Side-chain edits in a nanobody designed against a tRNA-binding domain

The target was the tRNA-binding domain of methionine--tRNA ligase from Methanothrix thermoacetophila.

Target sequence: QFKALDLRVGTVLEAERIKGSDKLLRLIVDIGEKRQIVAGIAKMYKPEELVGRQVVVVANLEPVKIFGVESRGMLLAADINGDAVLLKPDKEVPAGCGIR

Starting nanobody (numbered sequentially along the chain): EVQLVESGGGLVQPGGSLRLSCAASGFTFDDYDMSWVRQAPGKGLEWVAVIGSKGGVADYVDSVKGRFTISRDNAKKSLYLQMNSLRAEDTAVYYCARLQYRYFPIGLRAVDVRGQGTLVTVSS

Modelled complex:
Amino acid sequence: QFKALDLRVGTVLEAERIKGSDKLLRLIVDIGEKRQIVAGIAKMYKPEELVGRQVVVVANLEPVKIFGVESRGMLLAADINGDAVLLKPDKEVPAGCGIR
Amino acid sequence: EVQLVESGGGLVQPGGSLRLSCAASGFTFDDYDMSWVRQAPGKGLEWVAVIGSKGGVADYVDSVKGRFTISRDNAKKSLYLQMNSLRAEDTAVYYCARLQYRYFPIGLRAVDVRGQGTLVTVSS
Repeated sequence: QFKALDLRVGTVLEAERIKGSDKLLRLIVDIGEKRQIVAGIAKMYKPEELVGRQVVVVANLEPVKIFGVESRGMLLAADINGDAVLLKPDKEVPAGCGIR
Repeated sequence: EVQLVESGGGLVQPGGSLRLSCAASGFTFDDYDMSWVRQAPGKGLEWVAVIGSKGGVADYVDSVKGRFTISRDNAKKSLYLQMNSLRAEDTAVYYCARLQYRYFPIGLRAVDVRGQGTLVTVSS
């Protein structure tokens, strides 16, 4: 059943690996407010290349916690044979812009 | 083909212990985070524990912290759950689960493959 998604453009403020995990990054993303997001993108992206980058965030998900880290959203990506390639706006826009 | 085969379930008294095992085949085991999920009679699935692909980090649902320990042996392609101080509410079918973080990194949505389960009954 389809739910209305609250999609926002976010700008990555901070990124770091989750200690002990080779899959998960912890991000702080500006979507008009700061959001902590855990994403399984460590194979494709290093933390340092993400800072300053724009991403597309699903902002209306229930919070979840993994390995002691709370996640309040997820990033959208194109799926290429199990590898995630992040979506971003074609041109730079203000953080927190809605998506339609 | 990807297979996960659980074993080690059984009938045990409250306060007792069991060790569950899961044999994995058909994929590169040490490339995946793994989890145990369970389903109690008449209930939905519940996430129990998760362990990172290299075994360096683990997490648990609050109700089992301090009693259950998840572990893995990547050389043997095996996942384990040591269950101590068992309670009646731990009665469930326990499933070994492979995780894929395509959508959400935690919870049932991250499960992309699971086994057929092993029954644990905790009863006087």

All structures and effects on binding were computed rather than measured.

Design 1 combined D33G in CDR1 with D59A in CDR2, and predicted binding was greatly reduced relative to the starting nanobody. Binder Asp59 had packed against target Phe67 and hydrogen-bonded to the loop backbone at Phe67 and Gly68, while binder Asp33 lay near the like-charged target Asp22. The variant could not be placed reliably on the target. Losing the Asp59 hydrogen bonds may have outweighed any relief of repulsion, although the edits were not separated. Neither was kept.

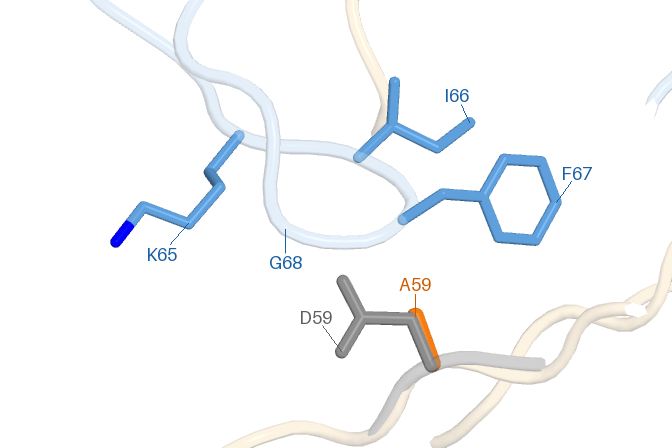
D59A overlaid on the earlier pose, with the old side chain in gray, the new one in orange and target Lys65, Ile66, Phe67 and Gly68 in blue. Throughout, dashed lines are the polar contacts of just the one model drawn; the text goes by what most predictions agree on, which may be fewer bonds.

Design 2 introduced V57P in CDR2 and I106P in CDR3, which together were predicted to improve binding. Binder Val57 had rested against target Gly20, whereas proline only grazed Gly20 and Phe67. At position 106, proline gave up target Val64 and Lys65, kept Ile66 and reached Val38, and neighboring binder Pro105 gained contact with target Leu61. The rigid rings may have shaped the loops to suit this hydrophobic surface, but neither edit could be credited alone. This became the best design so far.

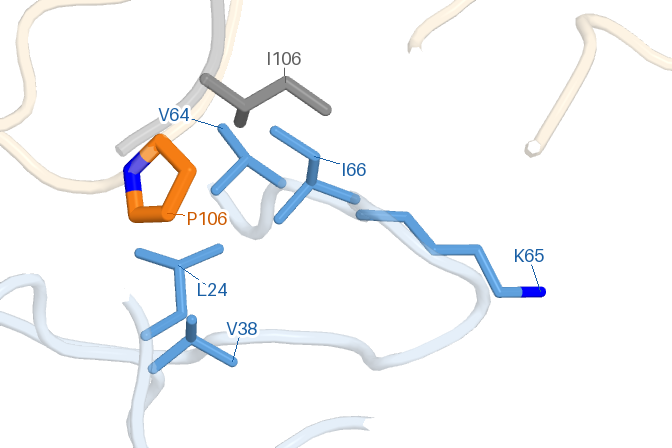
I106P among target Leu24, Val38, Val64, Lys65 and Ile66.

Design 3 added S53A in CDR2 and Q100D in CDR3 and was favored by the calculation. Binder Ser53 had hydrogen-bonded to target Asp22 and Lys23, which alanine only brushed. Neither residue at position 100 made a persistent target contact, but binder Pro106 gained packing against target Val64. The direct contacts did not explain the gain, which may have come from a subtle repositioning of CDR3. Both edits were carried forward.

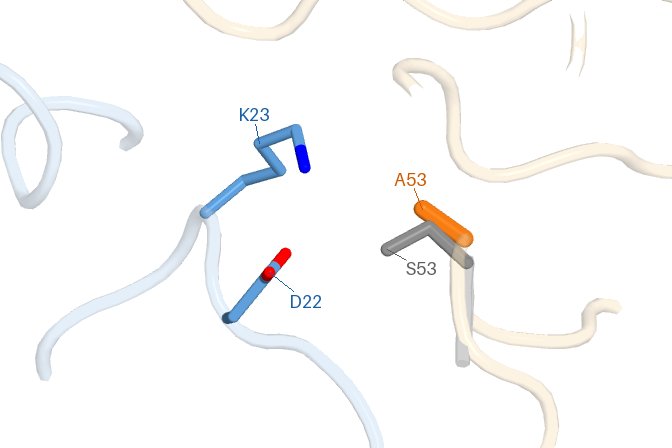
S53A beside target Asp22 and Lys23.

Design 4 carried A53E alone, an edit predicted to impair binding severely. Unlike the small alanine, glutamate formed a salt bridge with target Lys23, but it also brought a negative charge close to target Asp22. Binder Asp33 no longer lay near that aspartate. The added bulk and repulsion probably cost more than the salt bridge returned, and Ala53 was retained.

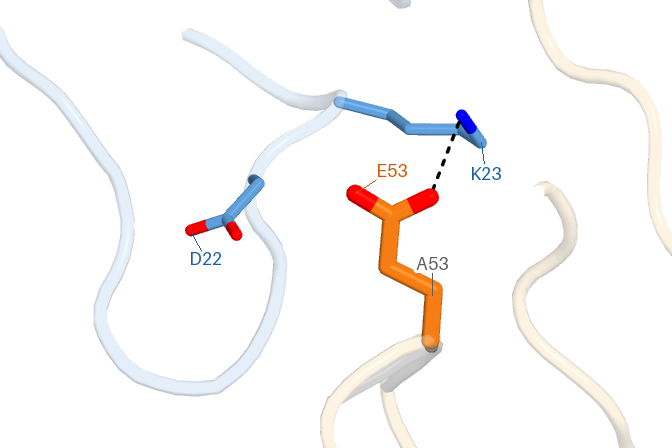
A53E next to target Asp22 and Lys23.

In design 5, the CDR2 edit I51M left predicted binding essentially unchanged. Binder Ile51 had made only glancing contact with target Phe67, and methionine had no consistent target partner. The hydrogen bond from binder Asp59 to the backbone of target Gly68 was also lost, suggesting that this particular bond was dispensable in this setting. The edit was not adopted.

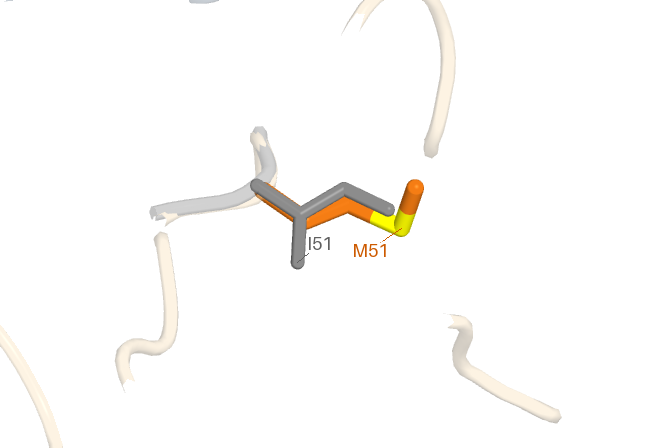
I51M, with no target residue near enough to be drawn.

Design 6 paired P57T in CDR2 with Y103K in CDR3 and was strongly disfavored by the calculation. Binder Tyr103 had both packed against and hydrogen-bonded to target Asp79, whereas lysine scarcely reached it despite the complementary charge. Binder Arg102 lost its hydrogen bond to the backbone of target Gly82, and binder Pro106 lost target Val64. New packing of binder Thr57 and Asp33 against target Gly20 and Phe67, respectively, apparently did not compensate for a looser CDR3. Both edits were dropped.

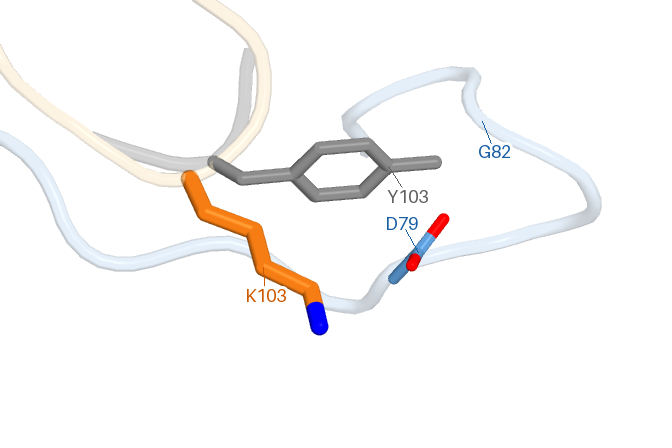
Y103K near target Asp79 and Gly82.

Design 7 made the single edit Y103F, which was predicted to be advantageous. Removing the hydroxyl eliminated the hydrogen bond to target Asp79, but the ring stayed against that residue and also settled against target Ala77, Gly82 and Ala84. This patch, made largely of small residues, seemed to reward close nonpolar packing more than a polar bond, whose partners must first shed water. The variant became the best design so far.

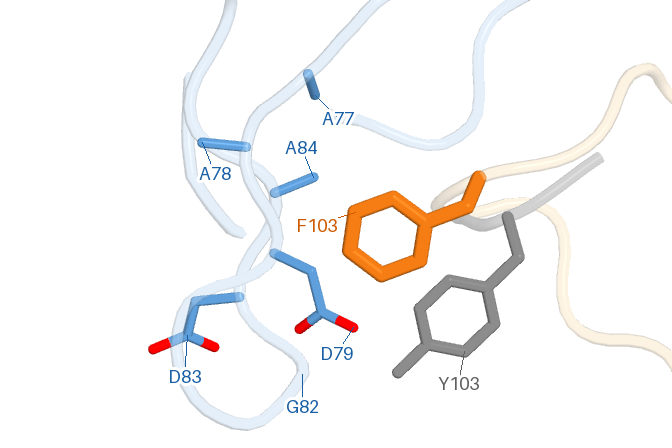
Y103F with target Ala77, Asp79, Gly82, Ala84 and their neighbors.

With R109H in CDR3, design 8 showed a large reduction in predicted binding. Neither arginine nor histidine engaged the target consistently. Elsewhere, binder Asp33 exchanged its hydrogen bond to target Ser21 for a salt bridge with Lys23, binder Pro57 packed against target Gly20 and Phe67, and binder Pro105 lost target Leu61. These mixed changes did not readily explain the size of the effect. Arg109, which may support the conformation of CDR3, was kept.

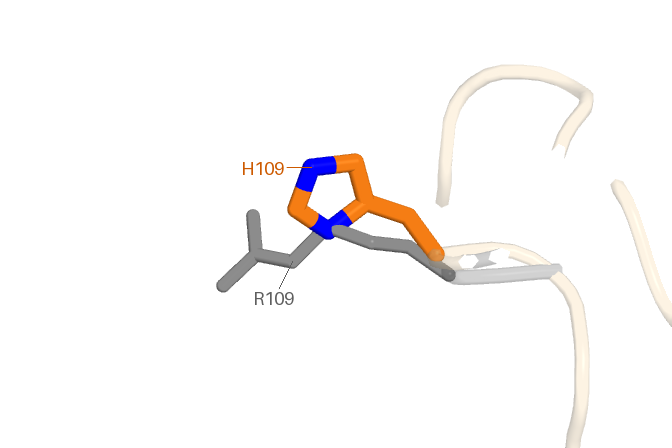
R109H, with no target residue within drawing distance.

Design 9 contained D33S and F103K, a combination predicted to be highly damaging. The edits removed the carboxylate that hydrogen-bonded to target Ser21 and the ring that covered target Ala77, Asp79, Gly82 and Ala84. No dependable binding geometry emerged. As in design 6, a flexible, charged lysine seemed a poor substitute for an aromatic ring, although a second edit was present both times. The variant was set aside.

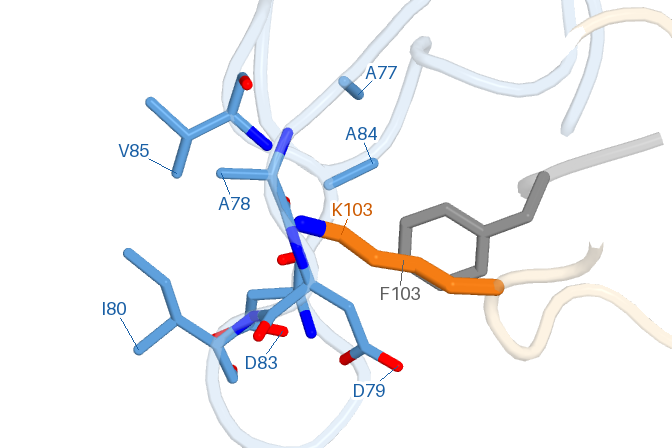
F103K overlaid on the earlier pose, with target residues including Ala77, Asp79 and Ala84.

In design 10, D33Y in CDR1 and G107F in CDR3 were predicted to impair binding greatly. Binder Asp33 had bonded to target Ser21, and binder Gly107 had lain just within reach of target Val64. The modelled complex was too uncertain to assign new contacts. Either aromatic ring could have crowded the interface, and replacing glycine might also have restricted the backbone following binder Pro106. Neither edit was carried forward.

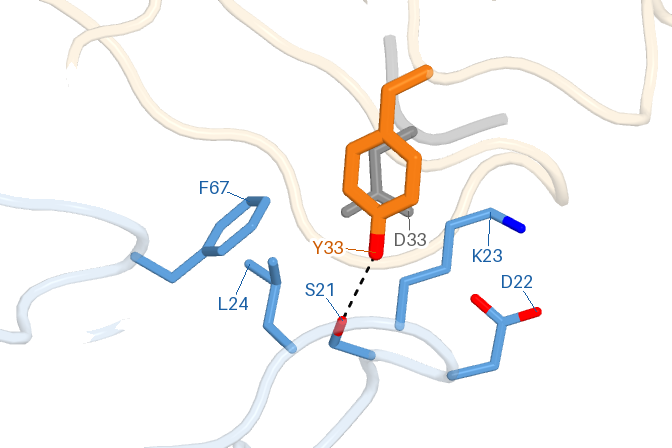
D33Y with target Ser21, Asp22, Lys23, Leu24 and Phe67.

Design 11 combined G52Y in CDR2 with Y101S in CDR3, and predicted binding fell sharply. Binder Gly52 had formed a main-chain hydrogen bond with target Gly20, and binder Tyr101 had lain against target Lys23, Leu24 and Ile66. The variant had no well-defined placement. A bulky residue at 52 could prevent the backbones from approaching, while serine is probably too short to replace the ring at 101. The best design so far was unchanged.

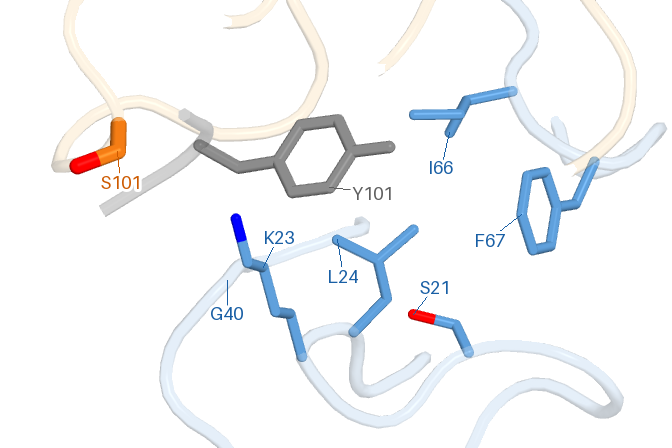
Y101S amid target residues including Lys23, Leu24 and Ile66.

Design 12, carrying D33H in CDR1 and R102H in CDR3, was heavily disfavored by the calculation. Binder Arg102 had packed against target Gly82 and hydrogen-bonded to its backbone, a reach that the shorter histidine may lack. The bond from binder Asp33 to target Ser21 was also at stake, but no trustworthy pose was available to show what survived. Both edits were discarded.

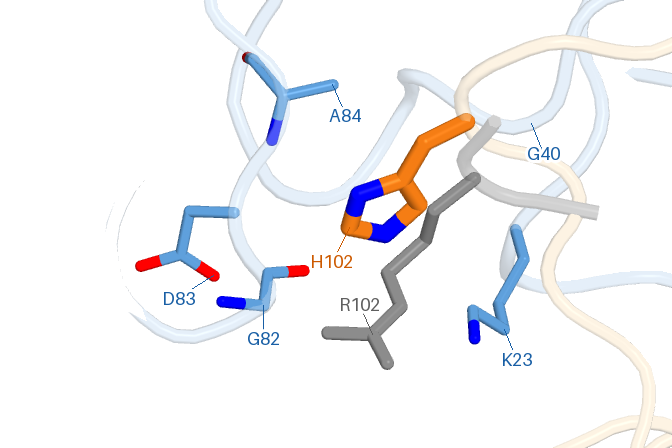
R102H with target Lys23, Gly40, Gly82, Asp83 and Ala84.

Design 13 introduced P57I and P106F, and predicted binding was much reduced. Binder Ile57 packed against target Lys19 and Gly20, where proline had made only light contact with the surface. Phenylalanine at 106 kept target Val64 but exchanged Val38 and Ile66 for Leu61 and Met74, and binder Phe103 lost target Gly82. The larger ring may have displaced CDR3 even though it found hydrophobic partners. Both prolines were retained.

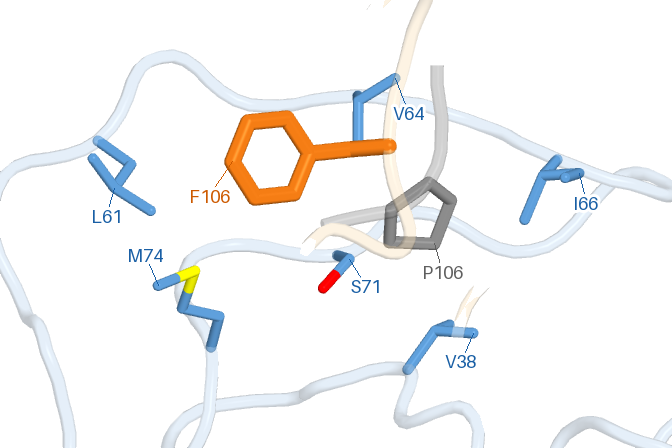
P106F among target Val38, Leu61, Val64, Ile66, Ser71 and Met74.

The CDR2 edits G55K and D59G, in design 14, were predicted to be very damaging. Binder Gly55 had skimmed target Gly20, and lysine found no lasting partner. Glycine at 59 lost the hydrogen bonds to the backbone of target Phe67 and Gly68 and kept only marginal contact with Phe67. Binder Pro57 gained packing against target Gly20. The result was consistent with an anchoring role for binder Asp59, though losing Gly55 may also have mattered. Neither edit was kept.

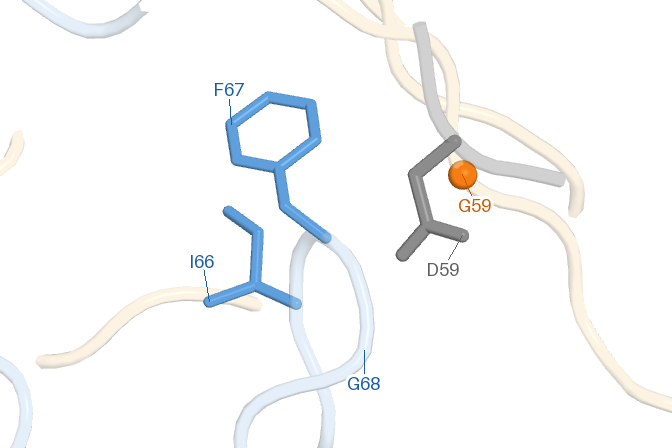
D59G beside target Ile66, Phe67 and Gly68.

Design 15 paired G55E with P106F, and the calculation disfavored it by a wide margin. Glutamate at 55 lost the faint contact with target Gly20 and made no stable replacement. Binder Phe106 this time preserved the packing against target Val38, Val64 and Ile66 and added Ser71, so the contacts offered little explanation. Loop geometry may have suffered, because glycine permits unusual backbone angles and proline restricts them. The edits were not adopted.

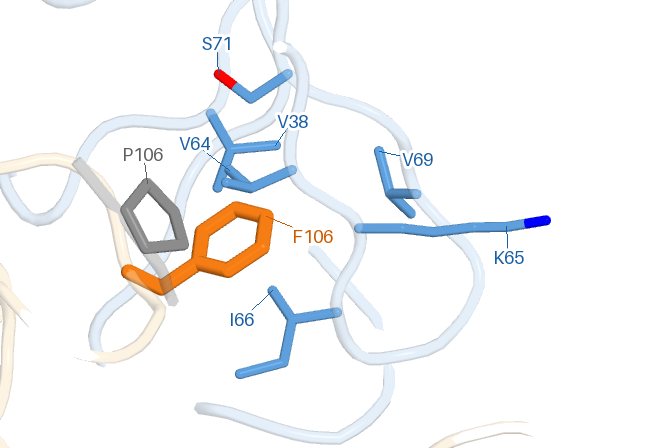
P106F with target residues including Val38, Val64, Ile66 and Ser71.

In design 16, the adjacent CDR3 edits R102Q and F103I reduced predicted binding. Glutamine lost the hydrogen bond that arginine had made to the backbone of target Gly82, leaving only light contacts there and around target Gly40, Lys43 and Met44. Isoleucine did not stay in contact with the patch that phenylalanine had covered, and binder Pro105 lost target Leu61. Hydrophobicity alone therefore seemed insufficient at 103, although the edits were not separated. Neither was retained.

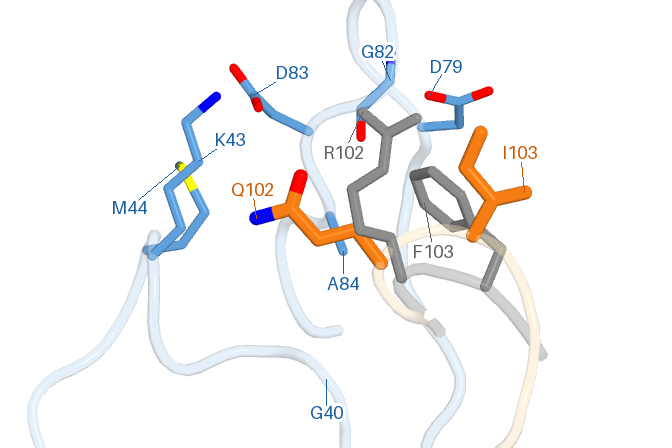
R102Q and F103I with target residues including Gly40, Asp79, Gly82 and Ala84.

The best design overall was design 7, which carried S53A, V57P, Q100D, Y103F and I106P. Its predicted binding was greatly improved over the starting nanobody, and its interface was modelled with confidence.

Final sequence: EVQLVESGGGLVQPGGSLRLSCAASGFTFDDYDMSWVRQAPGKGLEWVAVIGAKGGPADYVDSVKGRFTISRDNAKKSLYLQMNSLRAEDTAVYYCARLDYRFFPPGLRAVDVRGQGTLVTVSS

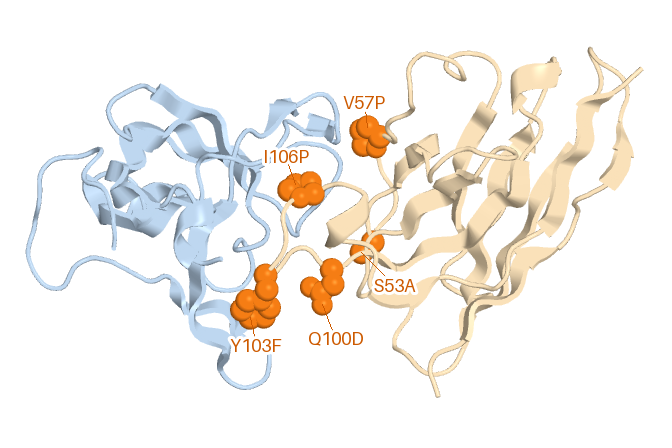
The final complex, with the target in pale blue, the binder in pale orange and the side chains that differ from the start as orange spheres.

Taken together, the predictions favored a CDR3 that presented aromatic and compact nonpolar side chains to this target. Binder Tyr101 lay on target Lys23, Leu24 and Ile66, binder Pro105 on target Leu61 and Met74, and binder Pro106 on target Val38, Val64 and Ile66. Phenylalanine was preferred at 103, against target Ala77, Asp79, Gly82 and Ala84, and was the only gain traced to a single edit. Around this core, the favored design hydrogen-bonded to target loops, from binder Asp31 (through its backbone) to Lys23, Asp33 to Ser21, Gly52 to Gly20, Asp59 to the backbone of Phe67 and Gly68, and Arg102 to that of Gly82. Binder Val50 added nonpolar packing against target Ile66 and Phe67.

Among single edits to the binder, the predictions argued against glutamate at 53, beside target Asp22, and against histidine in place of Arg109, despite its lack of a persistent target contact. Less directly, paired edits argued against lysine or isoleucine at 103, phenylalanine at 106, larger residues in place of Gly52, Gly55 or Gly107, and replacement of Asp33, Asp59, Tyr101 or Arg102. Overall, the calculations appeared to favor close fit and preserved loop shape over added bulk or new charge pairs.